Interviewer: The target is a glyoxalase/bleomycin resistance/dioxygenase family protein from Mycobacteriaceae.

Target sequence: MVLYVPTALLDATAAFYAALLDVEPVTEKHSGGPMHYSVSSGLTGLTIECYPAGDRPATRTRLSFRGTTVRETVARLIAVDVEVKQTGKYRWEALDPAGNTVVLGGSTSYDRLTAPSGLTWADGHPPTRK

Starting nanobody, numbered sequentially: QVKLEESGGGLVQAGRSLRLSCAASEHLDDDYTVGWFRQAPGKERESVAVIFLSVDFTSYADSVKGRFTISRDNAKKTLYLQMNSLKPEDTAVYYCAAKHLDSWKFQSWGQGTQVTVSS

Predicted complex (target, then binder):
């Protein structure tokens, strides 16, 4: 997956995804192309590439990550001073440095598999009681 | 905002244990994320332990895993950090912090308690 980011935000954006995927970013340059970052997770097979946008519009997207490691991922982002907003019992959101939305958790199937039995899931409902 | 106050810091020999307490001014319901942070002289503040109360999930910094345990007593409105096998590198001011659902930042911070670990 390729993200086009403003050049000034290239290093910070790569660092964000490196922390998110718990890996080191790799600096790459292909023949005739600009220097860019590659962030690859061996566990998921996902590669995020951060390219300088140059004169083109920067990527504006929403990424969604799910699975049992989401909670450790959120804690790791907090540990590196990334602001993460919890939006539900099993759902968090972050912004990458370039303004892309990153959603962590929130699967209905995941919620059913990991929720405590009985009424406990309802007791942990987010503050929709507003 | 909830008000937080740490206690239990002090001078302790390496290899010994210490228990920190964090008194909250009100009950922290399951909509809170709570944790312990520390800042050593000349360093950035770092996360030590975090609990997502909604899912009772706890995470520790790698440097303290197996030595430190975060816990709580809801009746006393108190969070704890049990610190075992202390090392000189654990010397820091320790802070407790809380963040409510739909907040981007930890909004409530205690004033900190000093922990000094001597060889």
């Amino acid at each position: 997956m390729v993200l086009y980011v403003p050049t000034a935000l290239l290093d910070a954006t790569a660092a964000f995804y490196a922390a998110l995927l718990d890996v080191e970013p790799v600096t790459e340059k292909h023949s005739g192309g600009p220097m860019h970052y590659s962030v690859s997770s061996g566990l998921t097979g996902l590669t995020i590439e951060c390219y300088p946008a140059g004169d083109r519009p920067a990527t504006r997207t929403r990424l969604s990550f799910r699975g049992t490691t989401v909670r450790e991922t959120v804690a790791r982002l907090i540990a590196v001073d990334v602001e993460v907003k919890q939006t539900g019992k099993y759902r968090w959101e972050a912004l990458d440095p370039a303004g892309n939305t990153v959603v962590l958790g929130g699967s209905t199937s995941y919620d059913r598999l990991t929720a405590p039995s009985g009424l406990t899931w309802a007791d942990g409902h987010p503050p929709t009681r507003k | 905002q909830v008000k937080l106050e740490e206690s239990g810091g002090g001078l302790v020999q390496a290899g010994r244990s210490l228990r920190l307490s964090c008194a909250a001014s009100e009950h922290l319901d399951d909509d809170y994320t709570v944790g312990w942070f520390r800042q050593a002289p000349g360093k950035e503040r770092e996360s030590v332990a975090v609990i997502f109360l909604s899912v009772d999930f706890t995470s520790y910094a790698d440097s303290v895993k197996g030595r430190f345990t975060i816990s709580r007593d809801n009746a006393k409105k108190t969070l704890y950090l049990q610190m075992n096998s202390l090392k000189p590198e654990d010397t820091a001011v320790y802070y407790c912090a809380a963040k409510h659902l739909d907040s981007w930042k930890f909004q409530s911070w205690g004033q900190g308690t000093q922990v000094t670990v001597s060889s």

Designer: Every structure and binding outcome here is predicted, not measured.

Interviewer: The first trial changes the binder's Asp102 to Ser and Trp104 to Phe, both in CDR3. What happens?

Designer: Predicted affinity decreases sharply, and no reliable pose emerges. Originally, Asp102 forms a backbone hydrogen bond with target Gln86, while Trp104 lies against the target's Glu83, Val84, Lys85, Glu93 and Ala94. Either mutation could be responsible.

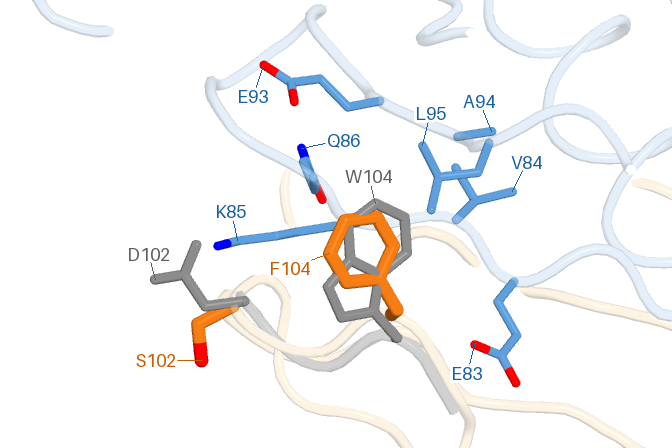
Asp102 to Ser and Trp104 to Phe near target Glu83 to Gln86, with old side chains gray, new ones orange and target residues blue. Throughout, dashed lines are the polar contacts of just the one model drawn; the text follows the consensus of the predictions, so the two can differ.

Interviewer: What about Phe57 to Leu, in CDR2?

Designer: That is predicted to be advantageous, and it becomes the parent sequence. Phe rests on target Arg71 and Glu72; Leu reaches Arg71, Val74 and Trp92, a greasier patch that plausibly suits it. The pose shifts, and the binder's framework Ser47 gains hydrogen bonds to target Asp81 and the Ile78 backbone.

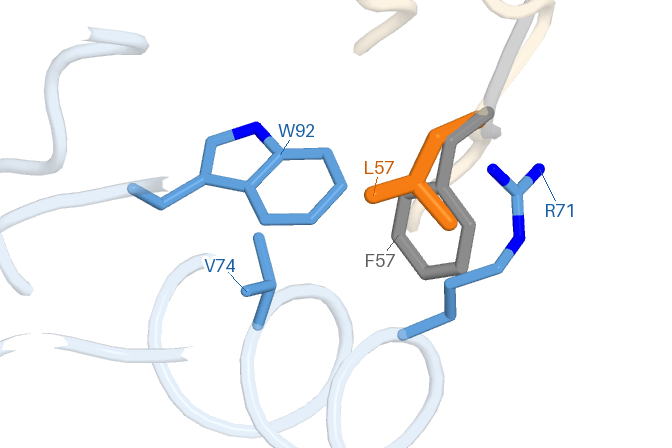
Phe57 to Leu beside target Arg71, Val74 and Trp92, with the old binder overlaid on the new pose.

Interviewer: And Phe52 to Tyr with Asp102 to Trp?

Designer: The pair is predicted to be severely damaging, leaving no dependable pose. In the parent sequence, CDR2's Phe52 nestles among target Val74, Ile78, Val84, Gln86 and Trp92, and Asp102 touches target Pro126. A buried hydroxyl or a bulky indole could be the problem.

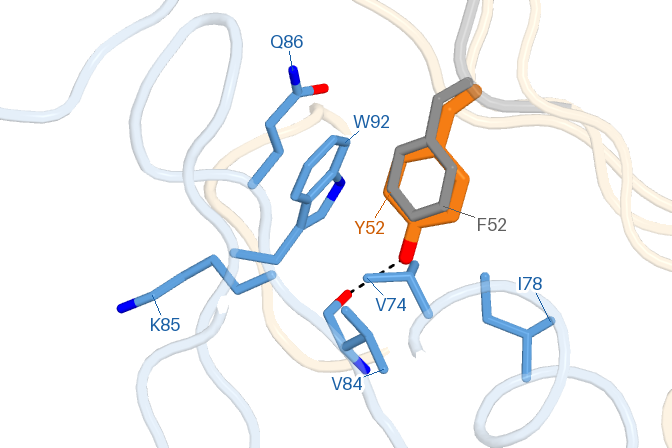
Phe52 to Tyr among target Val74, Ile78, Val84 and Trp92.

Interviewer: How does Val55 to Thr fare, in CDR2?

Designer: Predicted affinity decreases steeply, with no trustworthy placement. Val55 contacts target Lys89 and hydrogen-bonds through its backbone to target Arg71. Thr has a similar shape, so its polarity may be the cause.

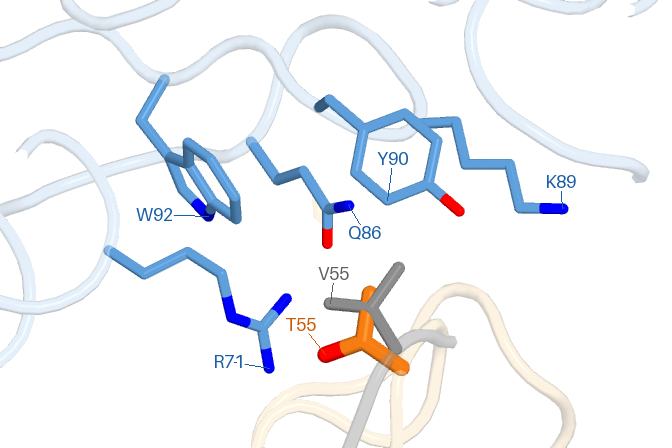
Val55 to Thr near target Arg71 and Lys89, with the variant overlaid on the earlier pose.

Interviewer: Suppose we change Leu57 to His, Ser103 to Lys and Trp104 to Met?

Designer: Together they are predicted to be highly damaging, and the pose becomes uncertain. Ser103 only grazes the target, but Leu57 and Trp104 both cover nonpolar surface. A polar ring and a flexible chain may be poor substitutes, though the effects can't be separated.

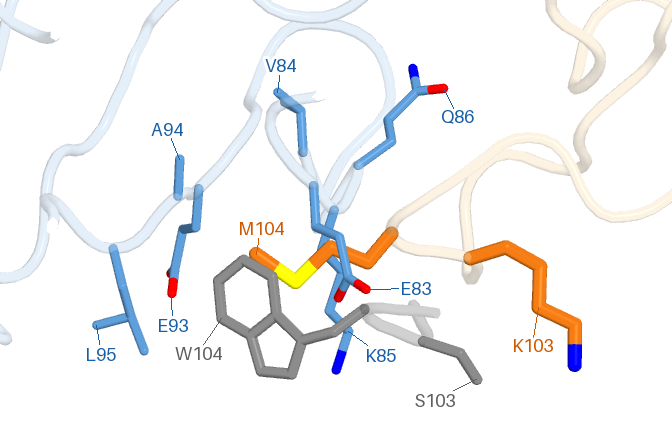
Ser103 to Lys and Trp104 to Met near target Val84, Lys85 and Leu95.

Interviewer: What comes of Phe52 to Met with Asp102 to Thr?

Designer: A large decrease in predicted affinity. Thr102 still touches target Pro126, but Met52 gives up target Val84 and Gln86 while picking up Ala75. The binder shifts and loses its Ser47 hydrogen bonds, hinting that Phe52 helps seat it.

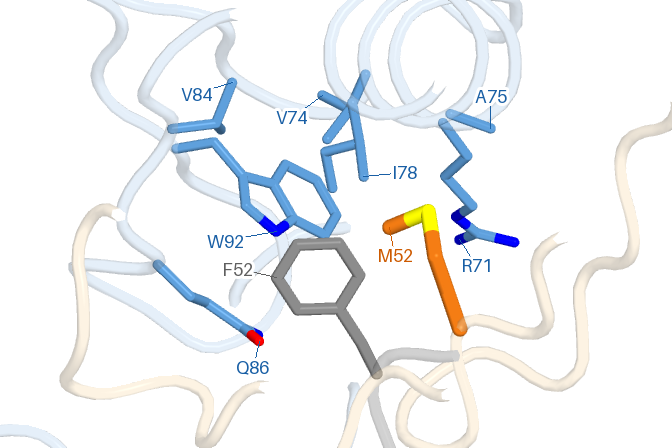
Phe52 to Met near target Val74, Ala75, Ile78 and Trp92.

Interviewer: And Val55 to Met?

Designer: It is predicted to be strongly damaging. Met keeps the links to target Arg71 and Lys89 and adds Tyr90, while the binder's Phe52 loses target Val74. These small differences don't explain so large a drop.

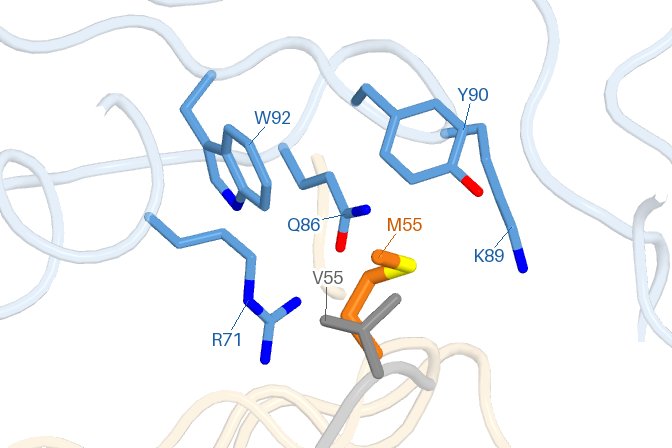
Val55 to Met beside target Arg71, Lys89 and Tyr90.

Interviewer: What about Val55 to Tyr with Asp56 to Tyr?

Designer: Predicted affinity decreases. Tyr55 retains valine's contacts and adds target Gln86, while position 56 just brushes target Arg71 either way. The binder's Phe52 again parts from target Val74. The rings may be too bulky here.

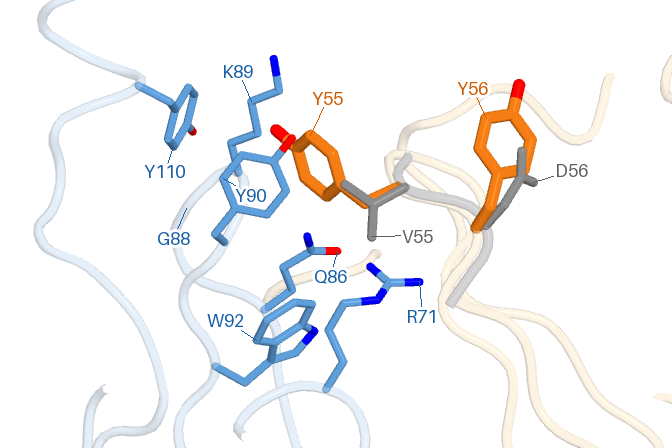
Val55 to Tyr and Asp56 to Tyr near target Arg71, Gln86 and Lys89.

Interviewer: Next, Asp31 to Gln in CDR1, with Ser54 to Thr and Ser59 to Asp in CDR2?

Designer: The combination is predicted to be very damaging, with no credible pose. Asp31 is peripheral, but Ser54 hydrogen-bonds to target Gln86, and Ser59 to the target's helical backbone at Ala75 and Ala79. Asp may be unable to donate as serine's hydroxyl can, though it isn't tested alone.

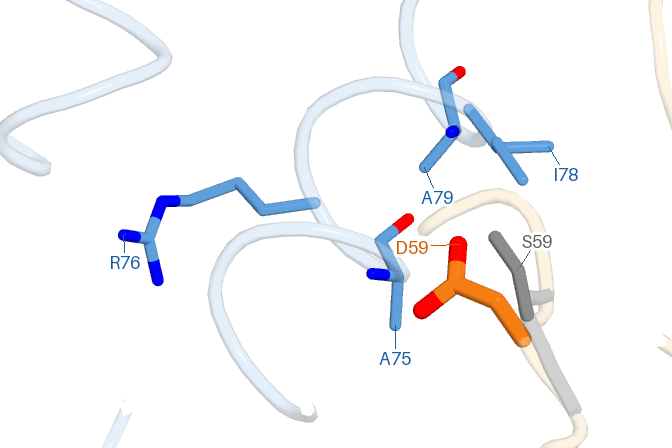
Ser59 to Asp near target Ala75, Ile78 and Ala79, with the variant overlaid on the earlier pose.

Interviewer: Does Leu101 to Ile, in CDR3, matter?

Designer: It is predicted to be tolerated, with essentially no change, so the parent sequence stays. Despite a shifted pose, both residues lean on target Gln86 and pair with its backbone, an interaction needing no particular side chain.

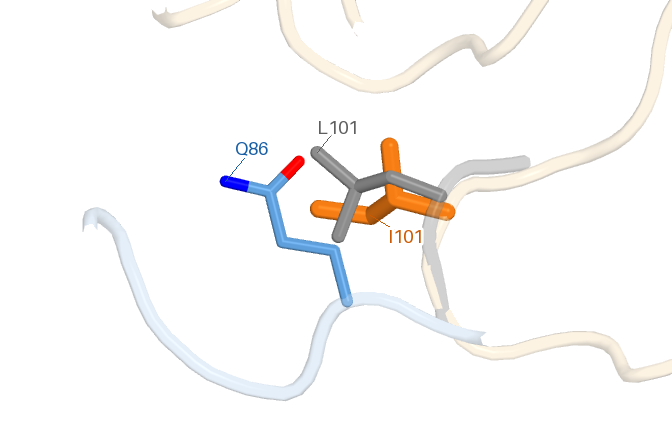
Leu101 to Ile beside target Gln86, with the old binder overlaid on the new pose.

Interviewer: And Leu101 to Ile together with Phe52 to Leu?

Designer: Predicted affinity decreases greatly. Since Ile101 alone is neutral, Leu52 is the likely cause. It touches target Val74, Ala75 and Ile78 but no longer reaches Val84, Gln86 or Trp92. As with Met52, the binder moves and its Ser47 hydrogen bonds disappear.

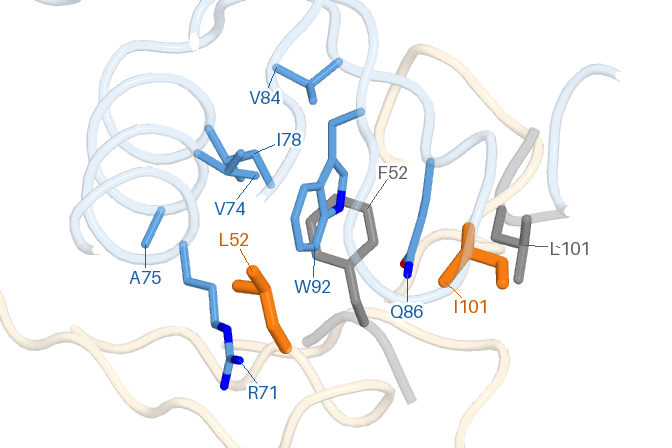
Phe52 to Leu and Leu101 to Ile near target Val74, Ile78, Gln86 and Trp92.

Interviewer: What of Phe52 to Asn, Val55 to Ala and Leu101 to Gly?

Designer: They are predicted to be heavily damaging. Asn52 trades hydrophobic packing for a hydrogen bond to target Gln86, which the binder's Ser54 loses. Ala55 and Gly101 scarcely reach the target. A new salt bridge from binder Asp56 to target Arg71 apparently can't compensate.

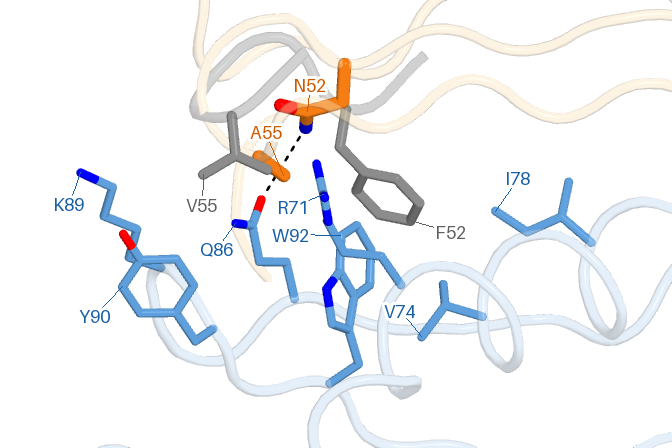
Phe52 to Asn and Val55 to Ala near target Arg71, Gln86 and Trp92.

Interviewer: How about Asp56 to Gly with Trp104 to Phe?

Designer: Predicted affinity increases, and both join the parent sequence. Phe104 covers the same target residues as Trp, Glu83 to Lys85 and Glu93 to Leu95. Gly56 remains marginal, and binder Phe52 loses target Val74, so contacts don't explain the gain. Glycine might relax the loop. This also casts suspicion on Ser102 in the first trial, although the background differs.

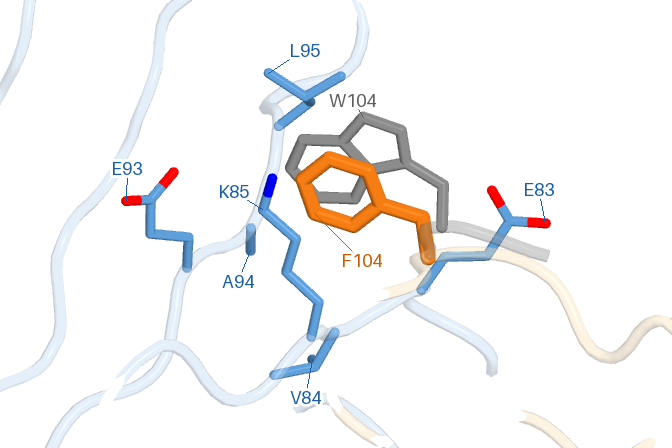
Trp104 to Phe against target Glu83 to Lys85 and Glu93 to Leu95.

Interviewer: What does Val55 to Thr do in this background?

Designer: It is again predicted to be damaging, though less severely. Thr still touches target Lys89 but loses the backbone hydrogen bond to Arg71, even as binder Phe52 regains target Val74. Valine's methyl seems to suit this spot better than a hydroxyl.

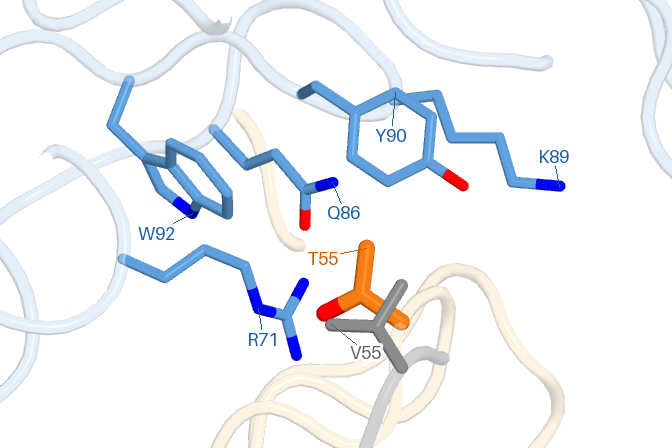
Val55 to Thr near target Arg71, Lys89 and Tyr90.

Interviewer: And His100 to Val, Leu101 to Thr and Ser103 to Glu, all in CDR3?

Designer: These are predicted to be advantageous, and all enter the parent sequence. Thr101 keeps the backbone pairing with target Gln86 and adds a hydrogen bond to it, leaving target Trp121. Val100 drops histidine's contact with target Arg129, and Glu103 only skims target Lys85. As the pose shifts, binder Phe52 meets target Val74 and binder Val55 meets target Tyr90. The added bond may help, but no mutation is isolated.

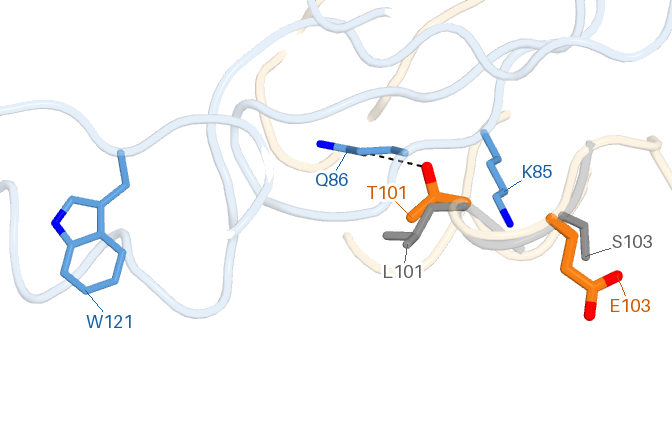
Leu101 to Thr and Ser103 to Glu near target Lys85, Gln86 and Trp121.

Interviewer: What about Ser59 to Pro with Asp102 to Glu?

Designer: Predicted affinity decreases substantially. Position 102 hardly contacts the target either way. Pro59 still sits against target Ala75 and Ile78 but lacks serine's hydrogen bonds to the helix, a plausible cost. The binder's Phe52 and Leu57 also lose some packing.

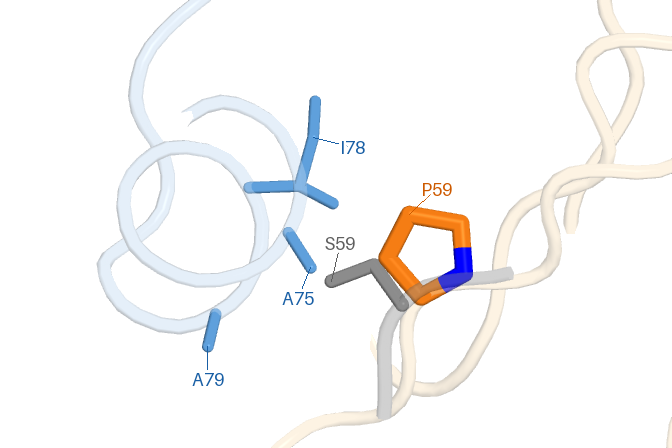
Ser59 to Pro beside target Ala75, Ile78 and Ala79.

Interviewer: And Ser59 to Ile alone?

Designer: It is predicted to be severely damaging. Ile also touches target Ala75 and Ile78 without those hydrogen bonds. The pose shifts, and binder residues 52, 55 and 57 each shed some contact. A small hydroxyl seems important here.

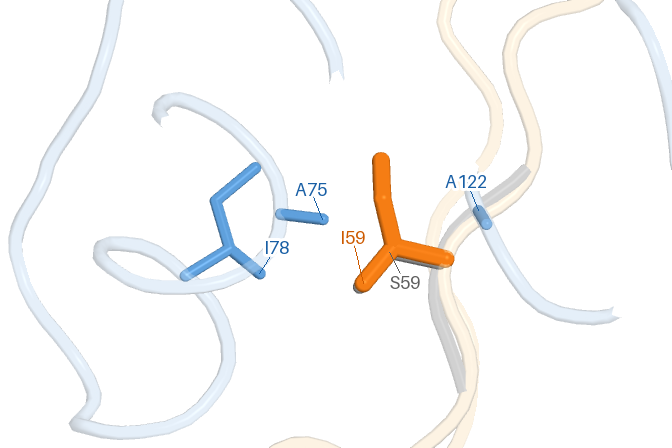
Ser59 to Ile near target Ala75 and Ile78, with the old binder overlaid on the new pose.

Interviewer: Which design comes out best?

Designer: The one carrying Asp56 to Gly, Phe57 to Leu, His100 to Val, Leu101 to Thr, Ser103 to Glu and Trp104 to Phe. Its predicted affinity is far above the start's, with a confidently modelled interface.

Final sequence: QVKLEESGGGLVQAGRSLRLSCAASEHLDDDYTVGWFRQAPGKERESVAVIFLSVGLTSYADSVKGRFTISRDNAKKTLYLQMNSLKPEDTAVYYCAAKVTDEFKFQSWGQGTQVTVSS

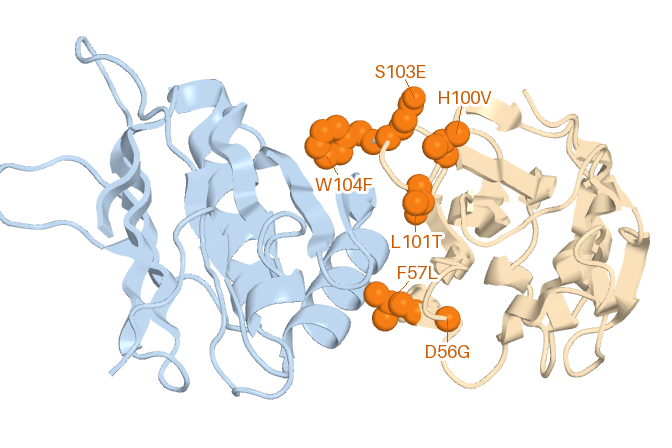
The final complex, with the target pale blue, the binder pale orange and mutated side chains as orange spheres.

Interviewer: So what does this target want from a binder?

Designer: The predictions favor hydrophobic cover for the target's Val74, Ile78 and Trp92, supplied by binder Phe52 and Leu57, with compact Val55 beside target Arg71 and Lys89. Small serines at binder positions 47, 54 and 59 hydrogen-bond to target Asp81, Gln86 and the helix backbone. In CDR3, the favored arrangement pairs Thr101 with target Gln86, lays aromatic Phe104 across the target's strands, and lets Lys99 bond to the target's Val84 backbone and Lys105 to its Glu83.

They disfavor replacing Phe52, making position 55 polar or larger, and removing Ser59's hydroxyl. Changes at Asp102 deserve caution, though they only appear alongside other mutations.